# Substitutions in a minibinder against the acetylase RimI

The starting design was a helical minibinder of 73 residues, set against the ribosomal protein S18 acetylase RimI from Actinomycetes. All structures and changes in binding described here were predicted by computation, and none was measured.

Target sequence: MPTQVTARPLTASDRELLRTATLANVNWTGEQRFTARDVDERPDLRHYTVFRPGRGDLGFVAERQGLVVGVVWALLLGAEDPGYGFVADGVPELGLCVWSGYRGQGIGGRLLRQALAEARRRGVRQVSLSVEAGNPSVRLYRAAGFAPVPGAAAGTMAVDL

Starting design: MKKVKKKIKKDLKKIEKGVKKGGDVKELLEAVEELINDTEYYYIRTDDDKDFAFFFIIAFKLDIIEYDLEKLQ

Folding the sequences together gives this model.
């Protein structure tokens, strides 16, 4: 029996699920390259776990039967606290994570579309991200119009809205 | 798969035409929701990158159209 997946806005109270998502994303190969302690203690990872709607951050949480199954979030980290996919001030950096066991069902695509549509509605002109070579998520990002950014750090992609 | 792509393109064009000429918003929203579901059905099940991009982009266009139509209600 198929169970419908719904989405809700991400809030500042969702730090724990962003920790889970950040850890899963940095360990996308299946190797445990990073620990939960790394996410908590490394500034270059920890800042992905803090959602600040007052800064202009946006995001959505996918839920199935009341359980979180995925998240998309776009953070305005800025030049003074850059993420791996930093392009410029005013360009939010997007993360996307679908929990293991829920992949291949269109959840990631729907979350990405939802985040980009909301960014567009807010007048955001560009969204960036960082994705490592070989990550299967590149297929989805390319389909959404993300392309490599000349002169940026390796793996940086962006889409104009 | 070629027939499916043609039908989805035709349905999208019909929606875009209806929006342009100020058609019935409720009917257009129902058509948009149905076409979103159809495009999602196919991009979830396709392994071909060109087919995936085809359906994904149409679904995204429909998200934008849906938002614009909802503001008219």
């Amino acid at each position: 029996m198929p169970t419908q997946v719904t989405a809700r806005p991400l809030t500042a109270s969702d730090r724990e699920l962003l920790r889970t998502a950040t850890l899963a994303n940095v360990n996308w190969t299946g190797e445990q390259r990073f620990t939960a302690r790394d996410v908590d203690e490394r500034p270059d990872l920890r800042h992905y776990t803090v959602f600040r709607p007052g800064r202009g951050d946006l995001g959505f949480v996918a839920e199935r039967q009341g359980l979180v199954v995925g998240v998309v979030w776009a953070l305005l980290l800025g030049a003074e606290d850059p993420g791996y996919g930093f392009v410029a001030d005013g360009v939010p950096e997007l993360g996307l994570c679908v929990w293991s066991g829920y992949r291949g069902q269109g959840i990631g695509g729907r979350l990405l579309r939802q985040a980009l549509a909301e960014a567009r509605r807010r007048g955001v002109r560009q969204v960036s991200l960082s994705v490592e070579a070989g990550n299967p998520s590149v297929r989805l990002y390319r389909a959404a119009g993300f392309a490599p950014v000349p002169g940026a750090a390796a793996g940086t992609m962006a889409v104009d809205l | 798969m070629k027939k499916v792509k043609k039908k989805i393109k035709k349905d999208l064009k019909k929606i875009e035409k209806g929006v342009k000429k100020g058609g019935d918003v409720k009917e257009l929203l129902e058509a948009v929701e149905e076409l979103i579901n159809d495009t999602e059905y196919y991009y979830i099940r396709t392994d071909d990158d060109k087919d995936f991009a085809f359906f994904f982009i149409i679904a995204f266009k429909l998200d934008i159209i849906e938002y614009d139509l909802e503001k008219l209600q």

The binder rested mainly on its third helix, with F52, F56 and F60 covering a largely nonpolar target patch that included L112, L116, L140 and A143. Target arginines bordered this patch and formed salt bridges with the binder's acidic residues: R110 and R113 with E40, R139 with D49, and R113 with D63. Throughout, residues numbered above 100 belong to the target and the rest to the binder. Each step was made on the current lead, initially the starting design, and compared with it.

## Step 1: F52->Y

F52->Y was predicted to bind worse and was not kept. Both rings lay against target R139, L140 and A143, but elsewhere the binder lost the Y43 hydrogen bond to R113, along with the packing of E40 against R113 and of I64 against A117. The added hydroxyl may have suited this partly nonpolar site poorly and shifted the binder.

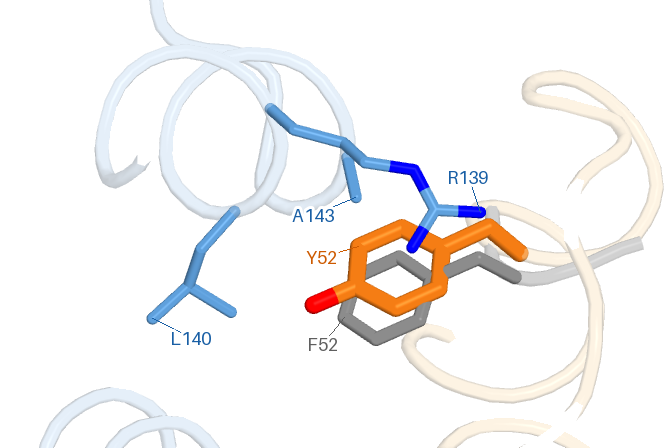
F52->Y beside target R139, L140 and A143, with the old side chain in gray, the new one in orange and target residues in blue. These views use one predicted model apiece and draw its polar contacts as dashes; the text follows the consensus of the predictions, so the two can differ.

## Step 2: D63->L

Predicted binding was greatly reduced by D63->L, and the lead stayed as it was. The aspartate, in helix 3, had rested against target R113 and formed a salt bridge with it. The leucine variant could not be placed reliably on the target. The cost may have come from an uncompensated loss of charge pairing, from the bulkier side chain, or from both.

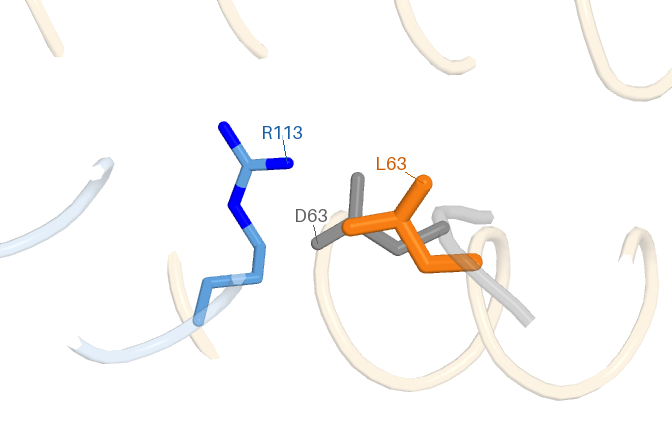
D63->L shown with target R113.

## Step 3: D49->A/I64->A

The pair D49->A/I64->A was predicted to be severely damaging and was discarded. At the start of helix 3, D49 had made packing and ionic contact with target R139, while I64, further along, had touched A117 and R120. Shortening both plausibly weakened separate parts of the interface at once, but no dependable bound structure emerged, and neither substitution could be blamed alone.

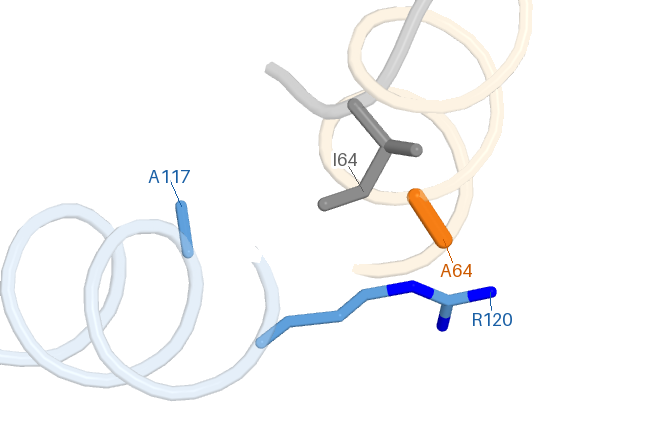
I64->A shown with target A117 and R120.

## Step 4: F56->V

With F56->V the design was much less likely to bind, by the model, so phenylalanine was retained. F56 had sat at the center of the interface, among target G109, L112, R113, L140, A143 and A144. The position of the valine variant was uncertain. A short, beta-branched side chain probably could not fill the space the ring had occupied, and valine is also less favorable in a helix.

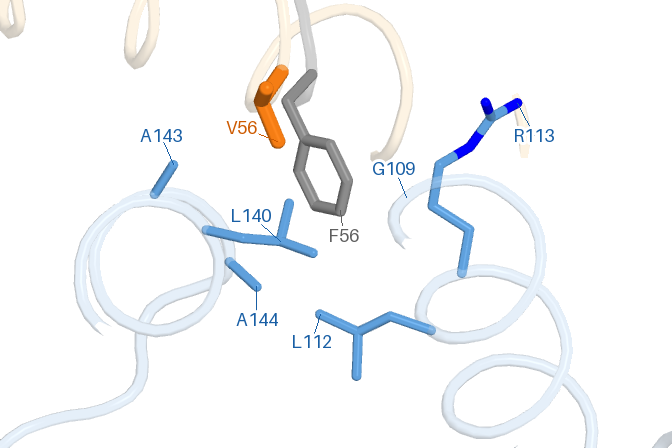
F56->V among target G109, L112, R113, L140, A143 and A144.

## Step 5: D63->H

D63->H was predicted to bind far worse and was set aside. Histidine, which is mostly neutral, would not be expected to reproduce the salt bridge to target R113, and the model found no convincing arrangement of the complex. Like leucine, it removed the charge while adding bulk beside the arginine, so these variants could not separate the two explanations.

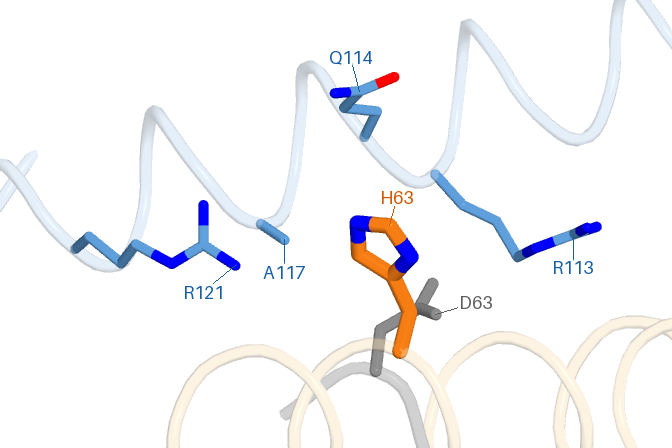
D63->H near target R113, Q114, A117 and R121.

## Step 6: K3->E/D49->P

K3->E/D49->P sharply reduced predicted binding, and neither substitution was carried forward. K3, in helix 1, had made no lasting contact with the target, whereas D49 had paired with R139. Proline removed that charge and restricted the backbone, making it the likelier cause. However, the variant gave no trustworthy complex, and the charge reversal at K3 could also have contributed.

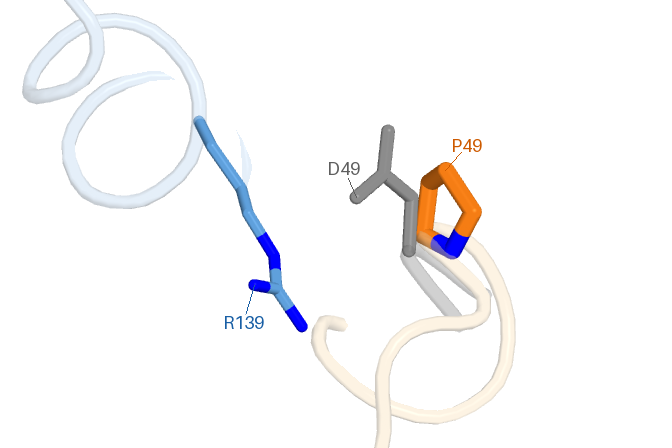
D49->P shown with target R139.

## Step 7: Y67->W

Y67->W was predicted to be tolerated, with binding essentially unchanged, and the lead kept its tyrosine. Near the end of helix 3, either ring leaned against target R121. The larger indole found no additional partner, which may explain why it brought no advantage.

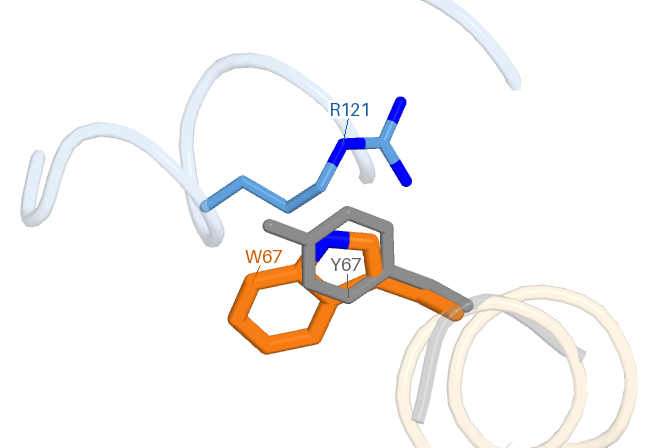
Y67->W beside target R121.

## Step 8: I57->K

I57->K improved predicted binding, and this variant became the current lead. Both isoleucine and lysine only grazed target A143 from helix 3, and the backbone hydrogen bond between binder D47 and target R139 was lost. The contacts therefore did not explain the gain. One possibility is that lysine, which favors helices and is readily solvated, better suited a position at the margin of the interface.

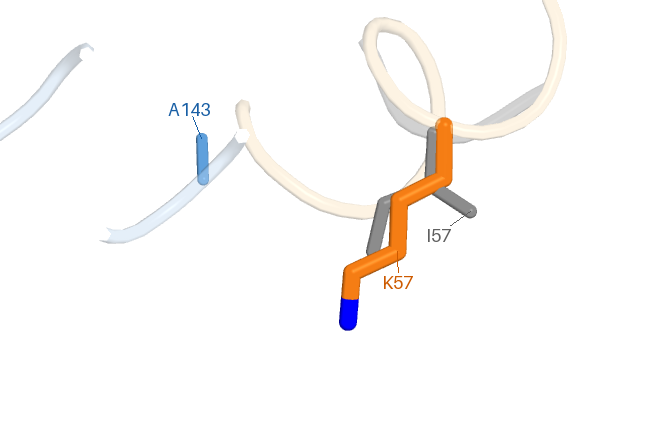
I57->K near target A143.

## Step 9: I44->H

By the model, I44->H made the design far less likely to bind, and it was rejected. From helix 2, isoleucine had nestled against Q105 and G106 in a target loop, whereas histidine reached only G106. The flat, polar ring may have fitted this loop less well than an aliphatic side chain, although the small change in contacts hardly accounted for so large an effect.

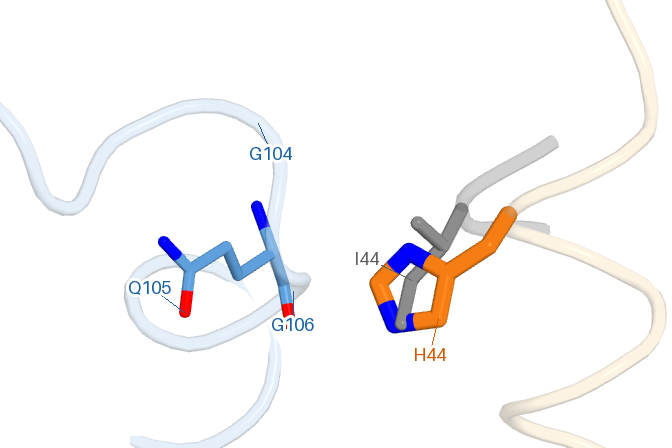
I44->H beside target G104, Q105 and G106.

## Step 10: D49->G

D49->G was predicted to be highly damaging and was not adopted. Glycine made no persistent contact with the target, giving up both the salt bridge and the packing against R139. This step isolated position 49 and agreed with the paired substitutions that had placed alanine or proline there. All three removed the carboxylate, suggesting that it mattered, and glycine may also have loosened the start of helix 3.

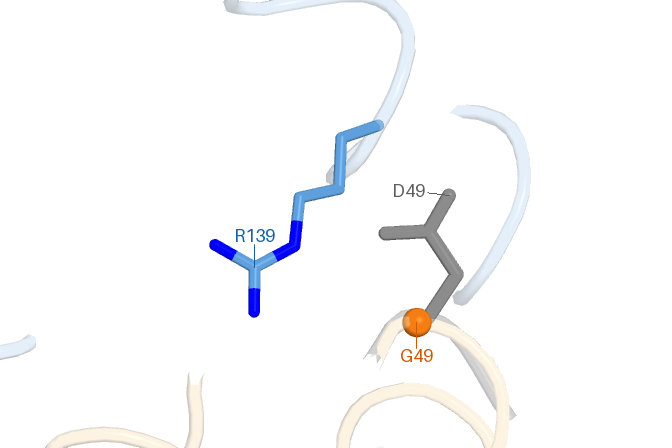
D49->G shown with target R139.

## Step 11: A59->Y

Predicted binding fell steeply with A59->Y, leaving the current lead in place. The alanine methyl group, in the middle of helix 3, had rested against target R113. With tyrosine, the model could not settle on a binding mode. The long, rigid ring may have crowded R113 or neighboring binder side chains.

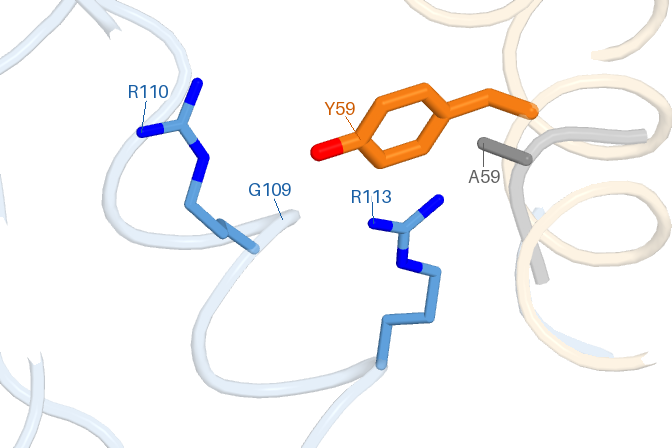
A59->Y near target G109, R110 and R113.

## Step 12: A59->L

A59->L was predicted to be advantageous and joined I57->K in the current lead. Leucine lay against target R113, as alanine had. Elsewhere, D47 regained its backbone hydrogen bond to R139, while Y43 lost its hydrogen bond to R113 and I44 moved off Q105 and G106. Leucine may have covered the aliphatic part of R113 more fully than alanine, without the crowding inferred for tyrosine. The outcome with one large residue had thus been a poor guide to another of different shape.

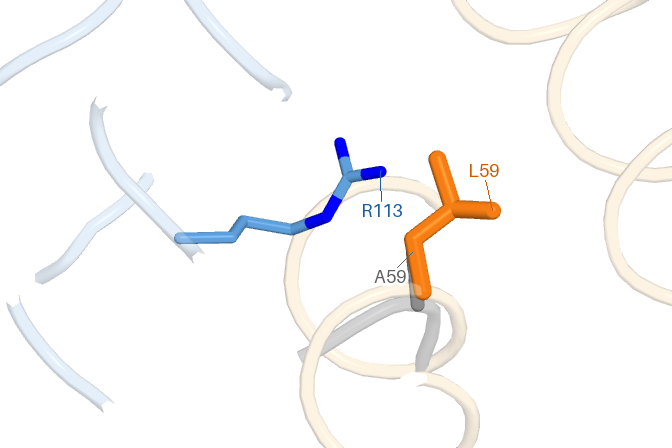
A59->L beside target R113.

## Step 13: Y43->E

The Y43->E variant was predicted to bind better and became the current lead. By this stage the tyrosine, in helix 2, only brushed target G106, G109 and L140. Glutamate made only slight contact with R113, but I44 returned to Q105 and G106, and D49 gained packing against R139. A negative charge probably suited the arginine-rich surroundings even without a salt bridge, and removing the ring may have let neighboring residues settle closer.

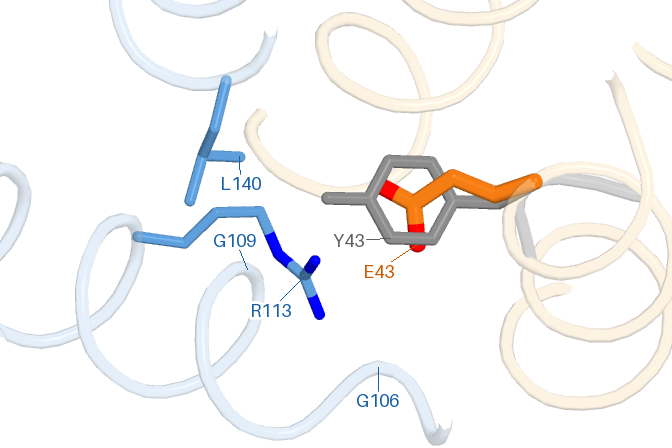
Y43->E with target G106, G109, R113 and L140.

## Step 14: K71->D

K71->D was predicted to bind much worse, and lysine was retained. Neither residue, near the end of helix 3, touched the target consistently, and the only other difference was new packing of I64 against R120. These contacts offered no explanation. Aspartate may have destabilized the helix, since it has a low helical propensity and its charge is unfavorable near a helix C-terminus.

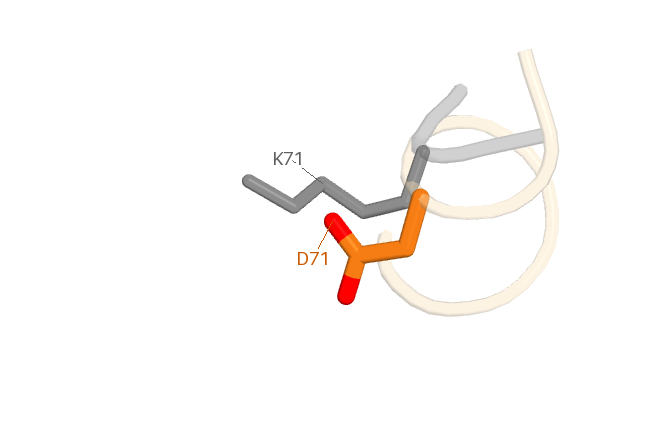
K71->D on the binder, with no target residue close enough to be drawn.

## Step 15: E66->Q

Predicted binding was about the same after E66->Q, which was not carried forward. Neither side chain at this helix 3 position engaged the target steadily. Elsewhere, E43 formed a salt bridge with R113 and I44 lost contact with G106. These shifts may have offset each other, or may simply have been too small to matter.

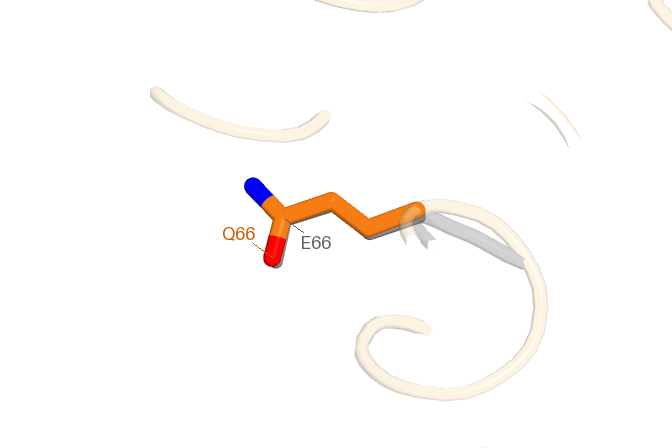
E66->Q on the binder, with no target residue near enough to be shown.

## Step 16: D63->A/Y67->M

Together, D63->A/Y67->M improved predicted binding, and both were kept. Alanine gave up the salt bridge to target R113 and scarcely reached that residue, while binder E43 gained a salt bridge to it. Methionine retained the contact with R121 and extended to A117 and E118. In addition, I64 gained packing against A117 and R120, although D49 lost its packing against R139.

Neither substitution was tested alone, so the gain could not be assigned to one. The contrast with leucine and histidine at position 63 may reflect alanine's small size, compensation by methionine, or the presence of E43 as another partner for R113, which the earlier variants had lacked.

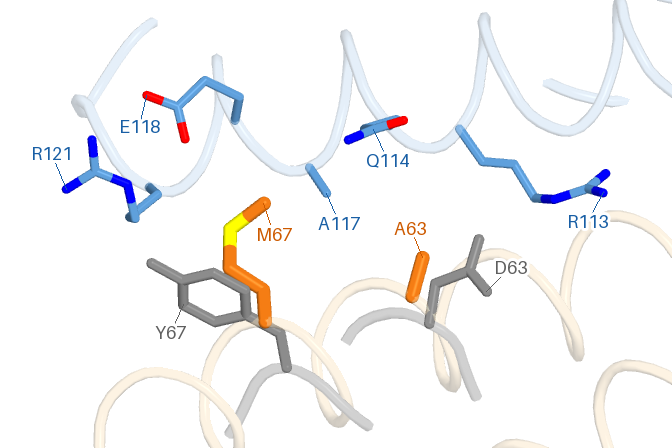
D63->A/Y67->M with target R113, Q114, A117, E118 and R121.

## The final design: Y43->E/I57->K/A59->L/D63->A/Y67->M

The lead after step 16 was the best design overall. It was predicted to bind far better than the starting design, and its interface was modelled with confidence.

Final sequence: MKKVKKKIKKDLKKIEKGVKKGGDVKELLEAVEELINDTEYYEIRTDDDKDFAFFFKILFKLAIIEMDLEKLQ

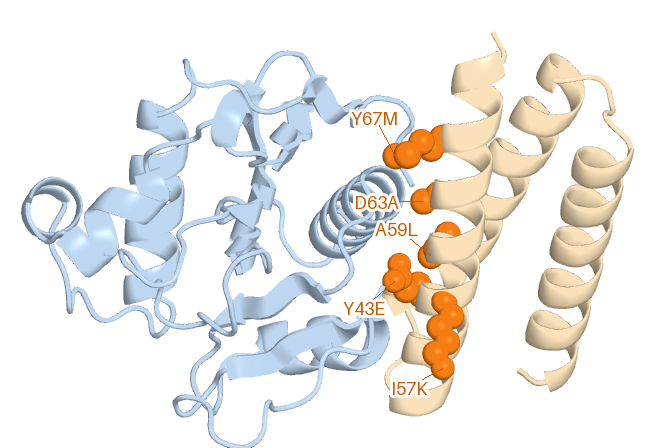
The whole final complex, with the target in pale blue, the binder in pale orange and the side chains that differ from the start as orange spheres.

## What the predictions favored

The predictions favored a nonpolar helical face flanked by acidic residues. At its center, binder F52, F56 and F60, assisted by A53, covered the target surface around L112, L116, L140 and A143. Aliphatic side chains suited the surrounding positions: I44 against the Q105 and G106 loop, L59 against R113, I64 against A117 and R120, and M67, introduced together with a small A63, against A117, E118 and R121.

The preferred acidic residues faced target arginines, with E40 pairing with R110 and R113, E43 with R113, and D49 with R139. Backbone hydrogen bonds from the binder loop at T46 and D47 also held R139. Negative charge was not favored everywhere, however. Lysine was preferred to aspartate at position 71, despite lying near target R121 in the final model, and it was also preferred to isoleucine at position 57.

The changes to avoid, by the model, were shrinking F56 to valine, adding a hydroxyl to F52, removing the D49 carboxylate, and placing histidine at 44 or tyrosine at 59. Leucine and histidine were also strongly disfavored at 63, at least in the starting design.